Designing a nanobody against a luciferase-like monooxygenase

The starting design is a 118-residue nanobody that lies across helices and a strand of its target, a luciferase-like monooxygenase from Rhodococcus. Both the complexes and the binding outcomes described here are computed, not measured. Numbering runs sequentially along each chain, with no antibody scheme.

The target sequence, possibly one domain of the protein, is: MVVSADAVVADDDATARELASTYGHWTHSIRSGHGAIPYPDPETTPPLTDEERALVDDRIVTQFVGAPSSVAERLDTLRRVTDADELVVTSVTHGHEDRLRSYELLAREWGLARVRAA

The starting nanobody is: QVQLVESGGGLVQPGGSLRLSCAASGFTFGNYLMNWYRQVPGQGLEWVTSIVLKVLLLYADSVKGRFTVSRDNPKSTVSLQMNSLKPEDTGVYYCMASDLLYYDVKHWGQGTQVTVSS

Computed backbone of the complex, before any changes:
Amino acid sequence: MVVSADAVVADDDATARELASTYGHWTHSIRSGHGAIPYPDPETTPPLTDEERALVDDRIVTQFVGAPSSVAERLDTLRRVTDADELVVTSVTHGHEDRLRSYELLAREWGLARVRAA
Amino acid sequence: QVQLVESGGGLVQPGGSLRLSCAASGFTFGNYLMNWYRQVPGQGLEWVTSIVLKVLLLYADSVKGRFTVSRDNPKSTVSLQMNSLKPEDTGVYYCMASDLLYYDVKHWGQGTQVTVSS
């Protein structure tokens, strides 16, 4: 069984939350039927209205956002609960380097913790 | 002596498929994060996909949904199934192993050429 998850990983929770703050805007653009916009820049994007948030809150609350150990632990919980054989994790951020950093931090944290436990 | 040897490259028409293989020797395969990178003509080295142990799968946006990474730890191999190939996928594909305990230790293969052309 293959399970998908959306994640944003940064060195600390606050940075990750900032990078992920426009995920709702991006998701709303997809669901509106007008095609996906580029992932919005957190520095220049106003907060969602209450009505907009309600339309995408299910995606916002299910996103895995935080420091590496927190995200890896929550993804492992998802793996166990769903009995998944594979997790496919996608990260979307405004900056390309932040996206690559998310993948790097997650890959290292996931692998290291499990090699040590074995 | 650590060695990574890629194979399976070739010439294929747009929309076609190829399966790359990377055979590893000289290290404890299960302790390594396995990666595919590609060198696209006129561009730098581009990360394509990573597989962390057997569970966590990460893909660059440009290949997600078209490429599937897998690993066979008993055979010390990692594979990349590439479907729906496009001319922009043309390049030299490299397998790379990162040590999960000593993350800055990386081993690279010699590469295999993939050409997608009409």
């Amino acid at each position: 069984m293959v399970v998908s998850a959306d994640a944003v990983v940064a060195d600390d929770d606050a940075t990750a939350r900032e990078l992920a703050s426009t995920y709702g805007h991006w998701t709303h653009s997809i669901r509106s039927g007008h095609g996906a916009i580029p992932y919005p820049d957190p520095e220049t994007t106003p907060p969602l209205t209450d009505e907009e948030r309600a339309l995408v809150d299910d995606r916002i609350v299910t996103q895995f956002v935080g420091a590496p150990s927190s995200v890896a632990e929550r993804l492992d919980t998802l793996r166990r609960v769903t009995d998944a054989d594979e997790l496919v994790v996608t990260s979307v951020t405004h900056g390309h380097e932040d996206r690559l950093r998310s993948y790097e931090l997650l890959a290292r944290e996931w692998g290291l913790a499990r090699v040590r436990a074995a | 002596q650590v060695q990574l040897v890629e194979s399976g490259g070739g010439l294929v028409q747009p929309g076609g498929s190829l399966r790359l293989s990377c055979a590893a020797s000289g290290f404890t395969f299960g302790n390594y994060l396995m990666n595919w990178y590609r060198q696209v003509p006129g561009q730098g080295l581009e990360w394509v996909t990573s597989i962390v142990l057997k569970v966590l799968l990460l893909y660059a946006d440009s290949v997600k949904g078209r490429f599937t990474v897998s690993r066979d730890n008993p055979k010390s191999t990692v594979s990349l199934q590439m479907n729906s190939l496009k001319p922009e996928d043309t390049g030299v594909y490299y397998c790379m192993a990162s040590d999960l305990l000593y993350y800055d230790v990386k081993h690279w293969g010699q590469g295999t050429q993939v050409t997608v052309s009409s």

The binder's CDR2 loop supplies much of the interface. Its V55 and L57 make backbone hydrogen bonds with the target strand at L87 and V89, while its V52, L56 and L58 cover a largely nonpolar helix face formed by the target's Y103, L106, A107 and W110. CDR3 rests against the target's R108, G111 and V115. From the framework, W47 meets the target's L100 and Y103, D61 forms a salt bridge with R99, and K64 hydrogen bonds to T90.

Each mutant is made from the best design so far and compared with it. Swap positions always refer to the binder.

We begin with L to Y at position 33, in CDR1, which gives a better predicted binder. Leucine touches only the target's A107; tyrosine also reaches R108, and the binder's D99 gains a backbone hydrogen bond to that arginine. The broader ring probably covers the helix more fully. Y33 is carried forward.

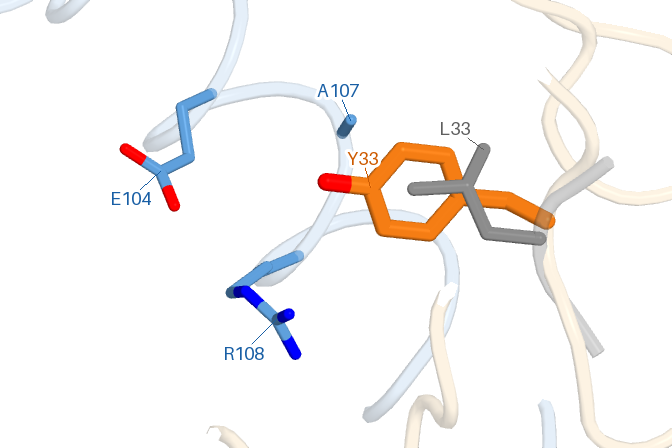
L to Y at position 33 beside the target's E104, A107 and R108, with the old side chain gray, the new one orange and target residues blue. These views use one predicted model apiece and draw its polar contacts as dashes; the description keeps to bonds found in a majority of the models.

A mutant combining Y to L at position 33, L to H at position 58 and D to V at position 99 underperforms badly in silico. The model cannot place it reliably, so there are no new contacts to read. Polar histidine may sit poorly against the target's V89 and Y103, but any of the swaps could be responsible.

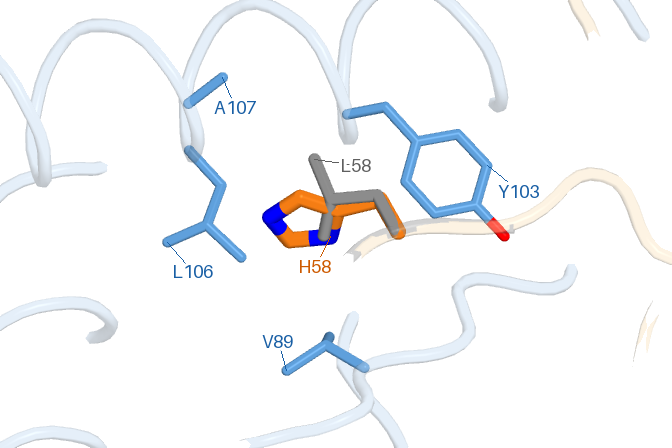
L to H at position 58, overlaid on the earlier pose, with the target's V89, Y103, L106 and A107.

With N to R at position 31, the nanobody is a poorer predicted binder. Both side chains only graze the target's V115, so the contacts do not explain the decline.

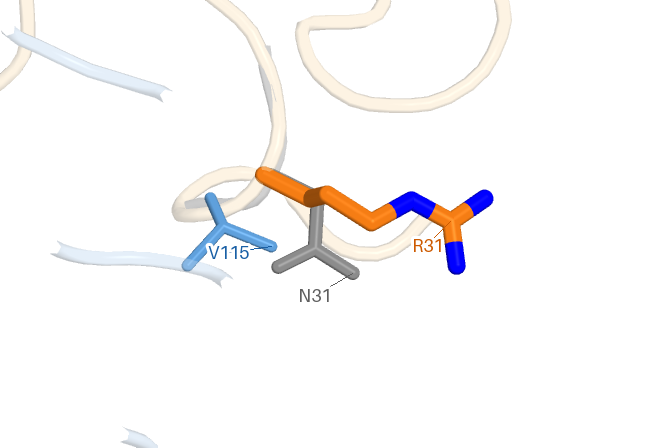
N to R at position 31, near the target's V115.

Next comes V to R at position 52, a far poorer predicted binder. Valine nestles against the target's A107 and W110, whereas the mutant has no dependable docked position. A long, charged side chain probably cannot fit this nonpolar spot.

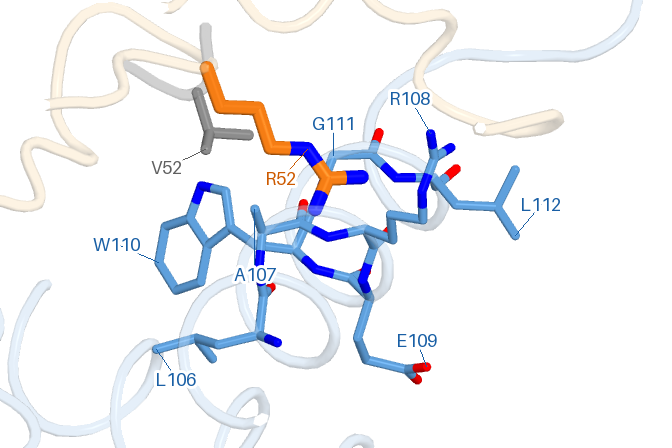
V to R at position 52, overlaid on the earlier pose, with the target's L106 through L112.

V to L at position 52 also underperforms by a wide margin in silico, again without a trustworthy complex. Leucine is nonpolar and just one carbon larger than valine, so charge cannot be the whole story. The space beside the target's A107 and W110 seems to demand a particular size and shape.

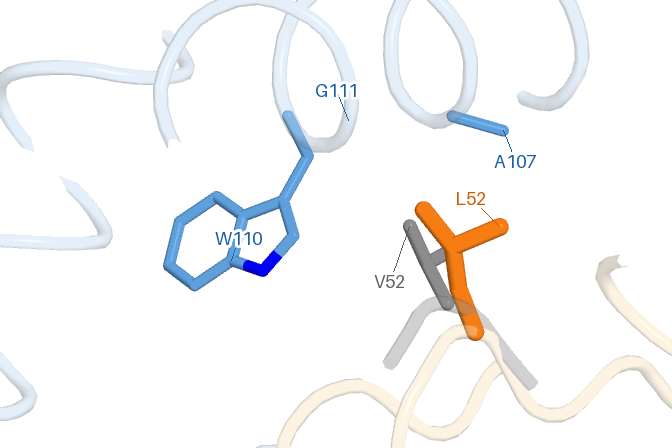
V to L at position 52, with the target's A107, W110 and G111.

Together, Y to K at position 33, V to I at position 52 and V to L at position 55 make a much poorer predicted binder. Its placement is uncertain. Isoleucine keeps valine's branching but adds bulk, which fits the idea of a cramped site, although the other swaps prevent a clean test.

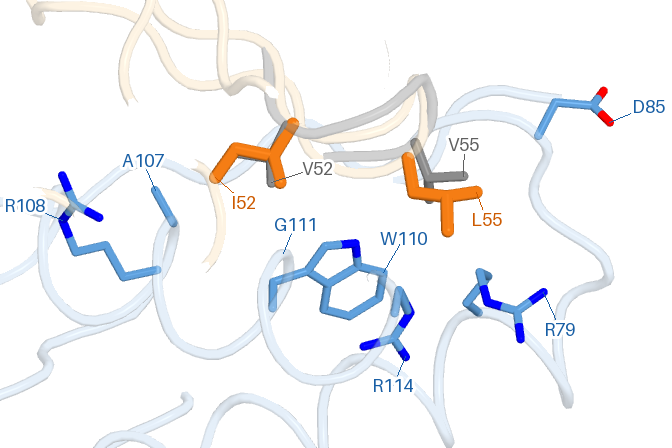
V to L at position 55 and V to I at position 52, overlaid on the earlier pose, with target residues including R79, A107 and W110.

The mutant with L to F at position 58 outperforms the best design so far in silico. Phenylalanine keeps leucine's contacts with the target's V89 and Y103 and adds L106 and A107. The ring appears to fill a hydrophobic hollow between strand and helix, outweighing the loss of a backbone hydrogen bond from the binder's Y59 to the target's Y103. F58 stays.

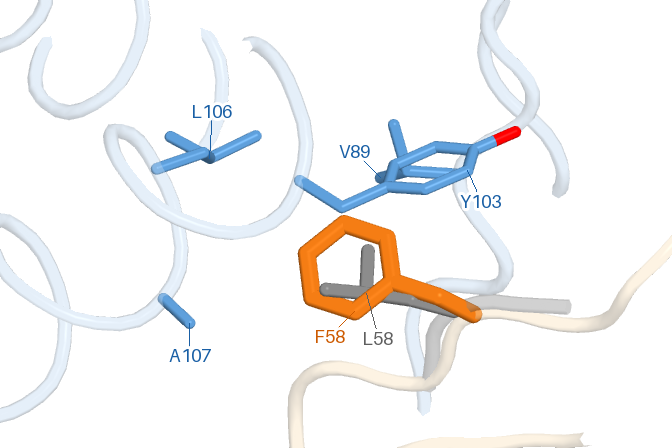
L to F at position 58, among the target's V89, Y103, L106 and A107.

Now take L to K at position 57, L to Y at position 101 and Y to P at position 103, which together give a better predicted binder. Lysine preserves the backbone pairing with the strand and adds a salt bridge to the target's E86, which leucine merely leaned on. In CDR3, tyrosine adds the target's L112 to the existing V115 contact, and proline still rests on R108. The charge pair is a plausible contributor, but no swap is isolated here. All three are kept.

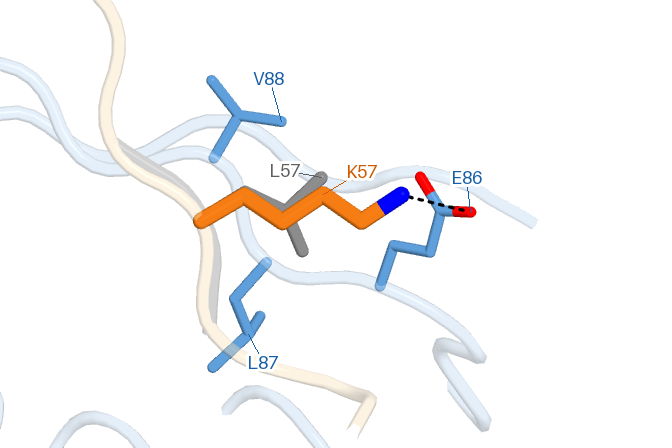
L to K at position 57, beside the target's E86, L87 and V88.

Combining V to W at position 52, V to E at position 55 and K to V at position 57 yields a far poorer predicted binder. No convincing complex emerges. Tryptophan may overcrowd position 52, glutamate would bring negative charge near the target's D85 and E86, and valine cannot make the salt bridge. Their effects cannot be separated.

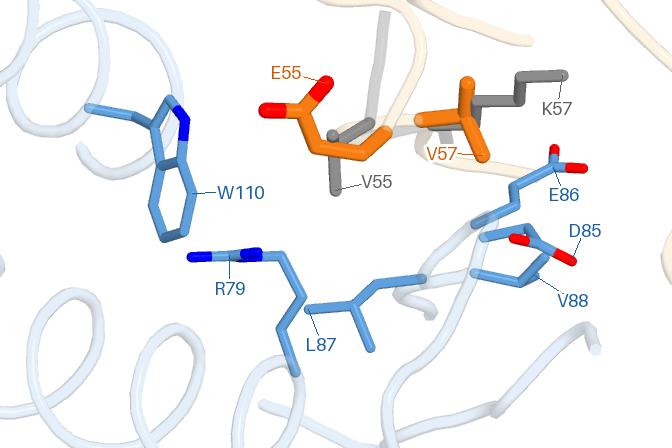
V to E at position 55 and K to V at position 57, with the target's R79, D85 through V88, and W110.

A mutant carrying V to L at position 52, L to A at position 53 and Y to L at position 59 underperforms heavily in silico. The original residues touch the target's A107 and W110, R114, and V88, respectively; the mutant's arrangement is unresolved. Leucine at 52 was already damaging alone, so we learn little about the other two swaps.

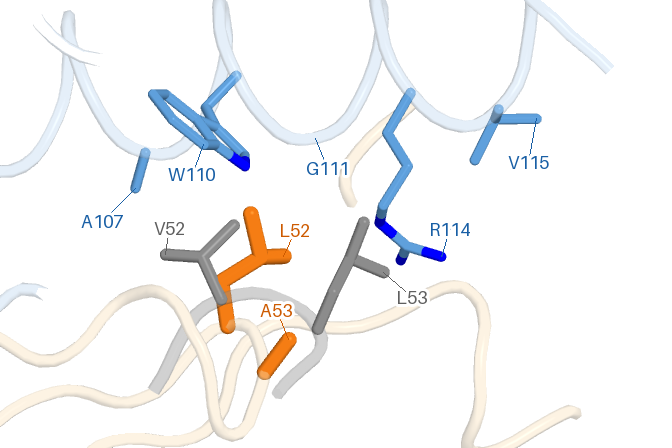
V to L at position 52 and L to A at position 53, with the target's A107, W110, G111, R114 and V115.

Y to T at position 101 leaves predicted binding about the same. Tyrosine lies against the target's L112 and V115, while threonine only brushes R108 and L112. The ring's packing therefore seems dispensable. Without a gain, the swap is not adopted.

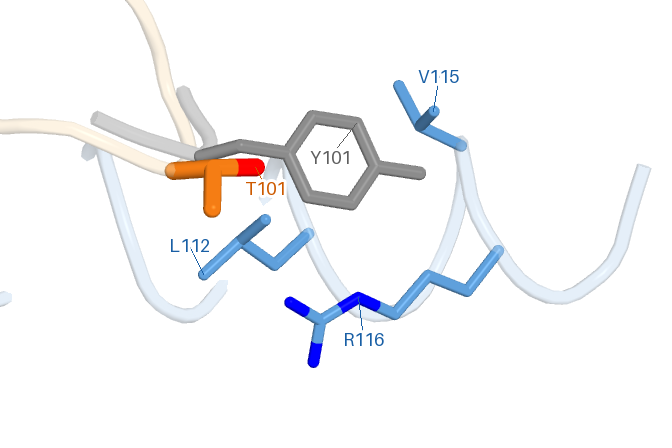
Y to T at position 101, near the target's L112, V115 and R116.

After L to R at position 53, the mutant performs comparably in silico. It trades packing against the target's R114 for a hydrogen bond to the backbone of G111, possibly an even exchange. Leucine remains.

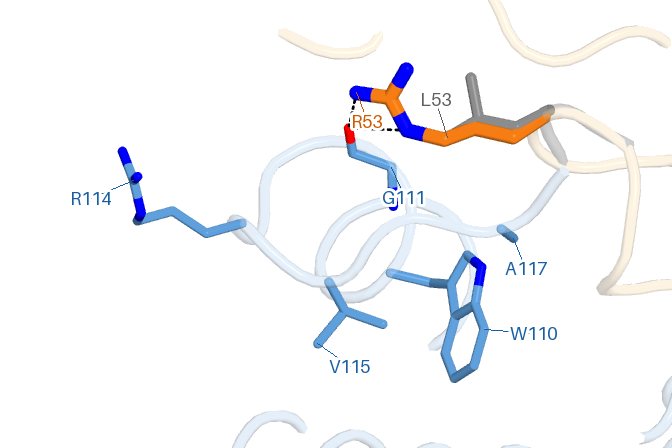
L to R at position 53, with the target's W110, G111, R114, V115 and A117.

K to I at position 54 gives an essentially equivalent predicted binder. Lysine scarcely reaches the target's D85 and isoleucine makes no lasting contact, suggesting this position contributes little. Lysine is retained.

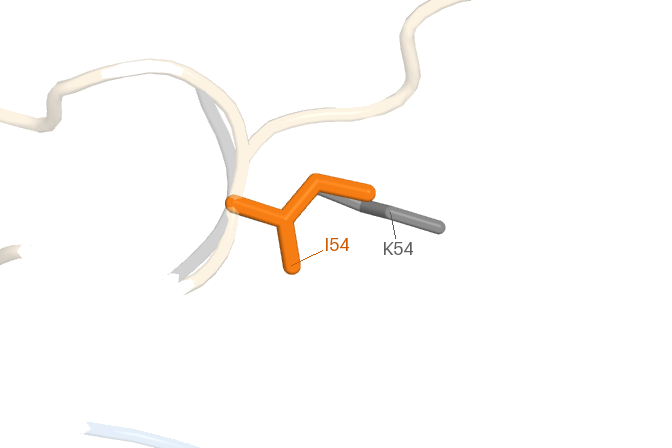
K to I at position 54, with no target residue close enough to draw.

The set of Y to F at position 33, F to M at position 58 and D to S at position 99 performs about equally in silico. Phenylalanine keeps the target's A107 but loses R108, and methionine loses V89 while holding Y103, L106 and A107. Serine preserves the hydrogen bond to R108, which, being a backbone bond, need not depend on aspartate. None is kept.

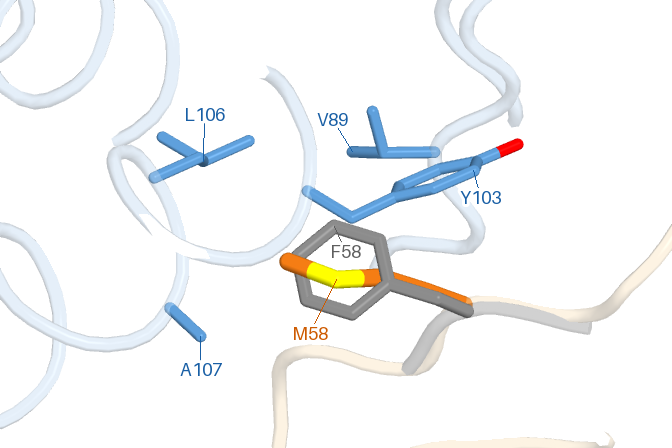
F to M at position 58, among the target's V89, Y103, L106 and A107.

With V to M at position 55, L to M at position 56 and P to E at position 103, predicted binding hardly changes. Both methionines keep most or all of the earlier contacts, and the strand pairing survives. Glutamate forms a salt bridge with the target's R101 but also approaches its E104, so attraction and repulsion may cancel. The best design so far stands.

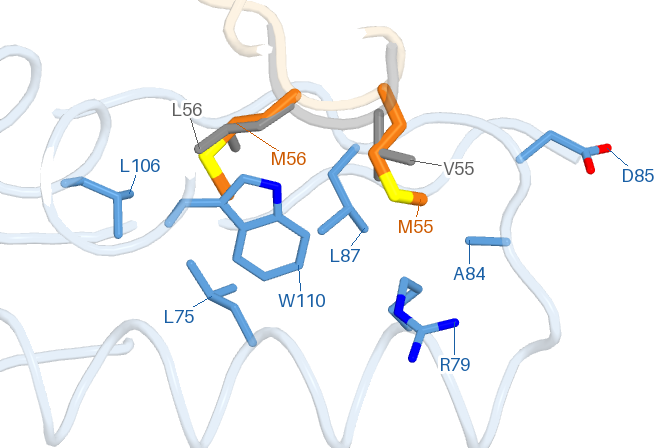
V to M at position 55 and L to M at position 56, with target residues including R79, D85, L87, L106 and W110.

L to F at position 53, Y to H at position 101 and P to N at position 103 produce a similar predicted binder. Phenylalanine spreads from the target's R114 onto G111 and V115, histidine gives up V115, and asparagine adds hydrogen bonds to R108. These positions seem permissive, and the swaps are set aside.

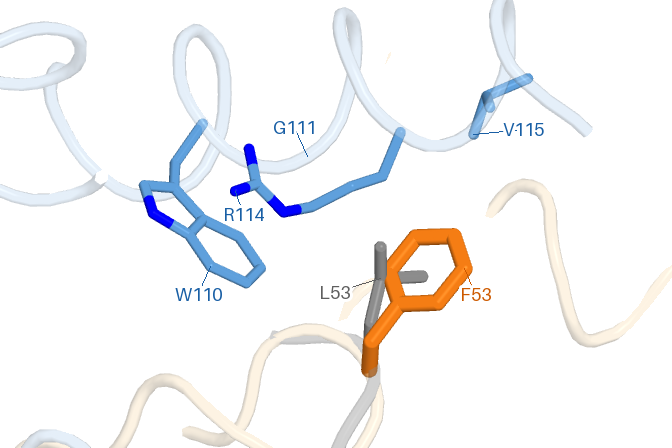
L to F at position 53, with the target's W110, G111, R114 and V115.

The mutant with Y to F at position 33, Y to F at position 59 and L to W at position 100 underperforms in silico. Tryptophan extends beyond the target's G111 and L112 to pack on R108 and V115, yet F33 loses R108 and the binder's V55 loses the target's W110. F59 still meets V88. The bulky tryptophan may shift the fit, though it is not tested alone.

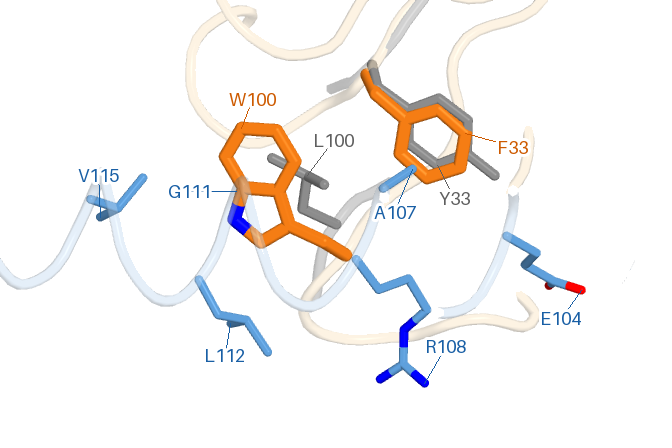
L to W at position 100 and Y to F at position 33, with the target's E104, A107, R108, G111, L112 and V115.

V to G at position 55, F to M at position 58 and L to Y at position 100 add up to a poorer predicted binder. Glycine keeps the backbone bond to the target's L87 but forfeits all packing there and on R79, E86 and W110. Methionine again loses V89. Tyrosine gains V115, while the neighboring binder residue D99 loses its bond to R108. Lost packing and crowding are both plausible causes.

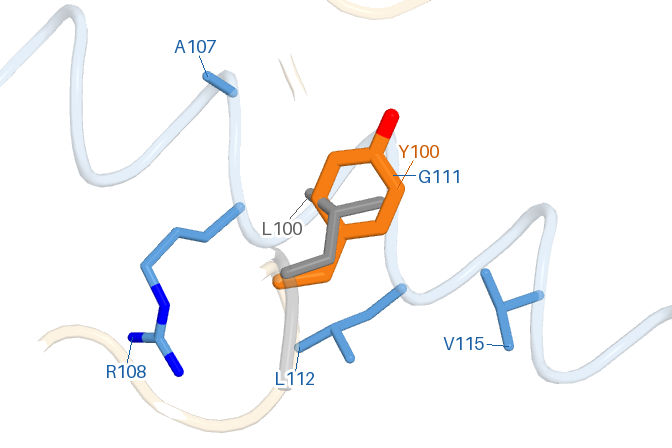
L to Y at position 100, with the target's A107, R108, G111, L112 and V115.

F to Y at position 58 underperforms the best design so far in silico. The ring keeps its partners, and new hydrogen bonds form to the target backbone at Y103 and A107, but the binder's W47 loses contact with the target's L100. Burying a hydroxyl in this snug, nonpolar site may cost more than those bonds repay.

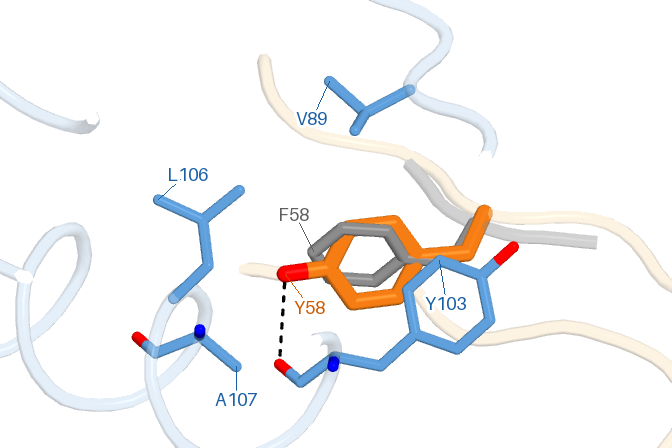
F to Y at position 58, among the target's V89, Y103, L106 and A107.

The best design overall carries Y33, K57, F58, Y101 and P103. It is a far better predicted binder than the start, with a confidently modeled interface.

Its sequence is: QVQLVESGGGLVQPGGSLRLSCAASGFTFGNYYMNWYRQVPGQGLEWVTSIVLKVLKFYADSVKGRFTVSRDNPKSTVSLQMNSLKPEDTGVYYCMASDLYYPDVKHWGQGTQVTVSS

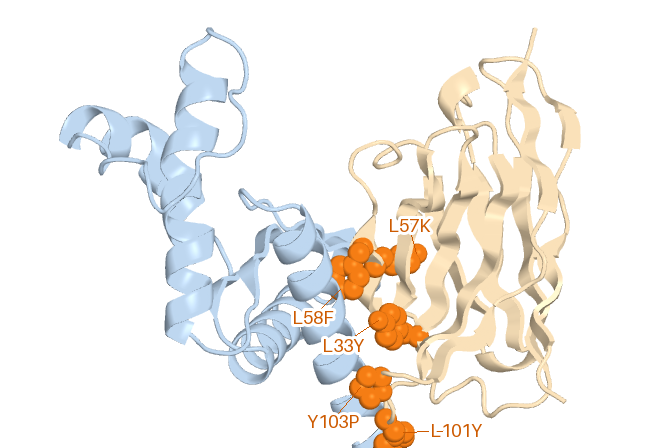
The final complex, with the target pale blue, the binder pale orange and side chains that differ from the start as orange spheres.

For this target, the predictions favor a CDR2 that pairs its backbone with the target's L87 and V89 and presses nonpolar side chains onto the adjacent helix. On the binder, they favor valine at 52, phenylalanine at 58, an aromatic ring at 33 and hydrophobic residues at 55 and 56. Lysine at 57 complements the target's E86, though its benefit appears only alongside other swaps. The framework's W47, D61 and K64 remain in contact but are untested. Binder positions 53, 54, 101 and 103 tolerate variety.

The predictions argue against enlarging position 52, adding a hydroxyl at 58 or placing arginine at 31. Less certainly, they disfavor glycine at 55 and large rings at binder position 100. Throughout, a close fit appears to matter more than extra contacts.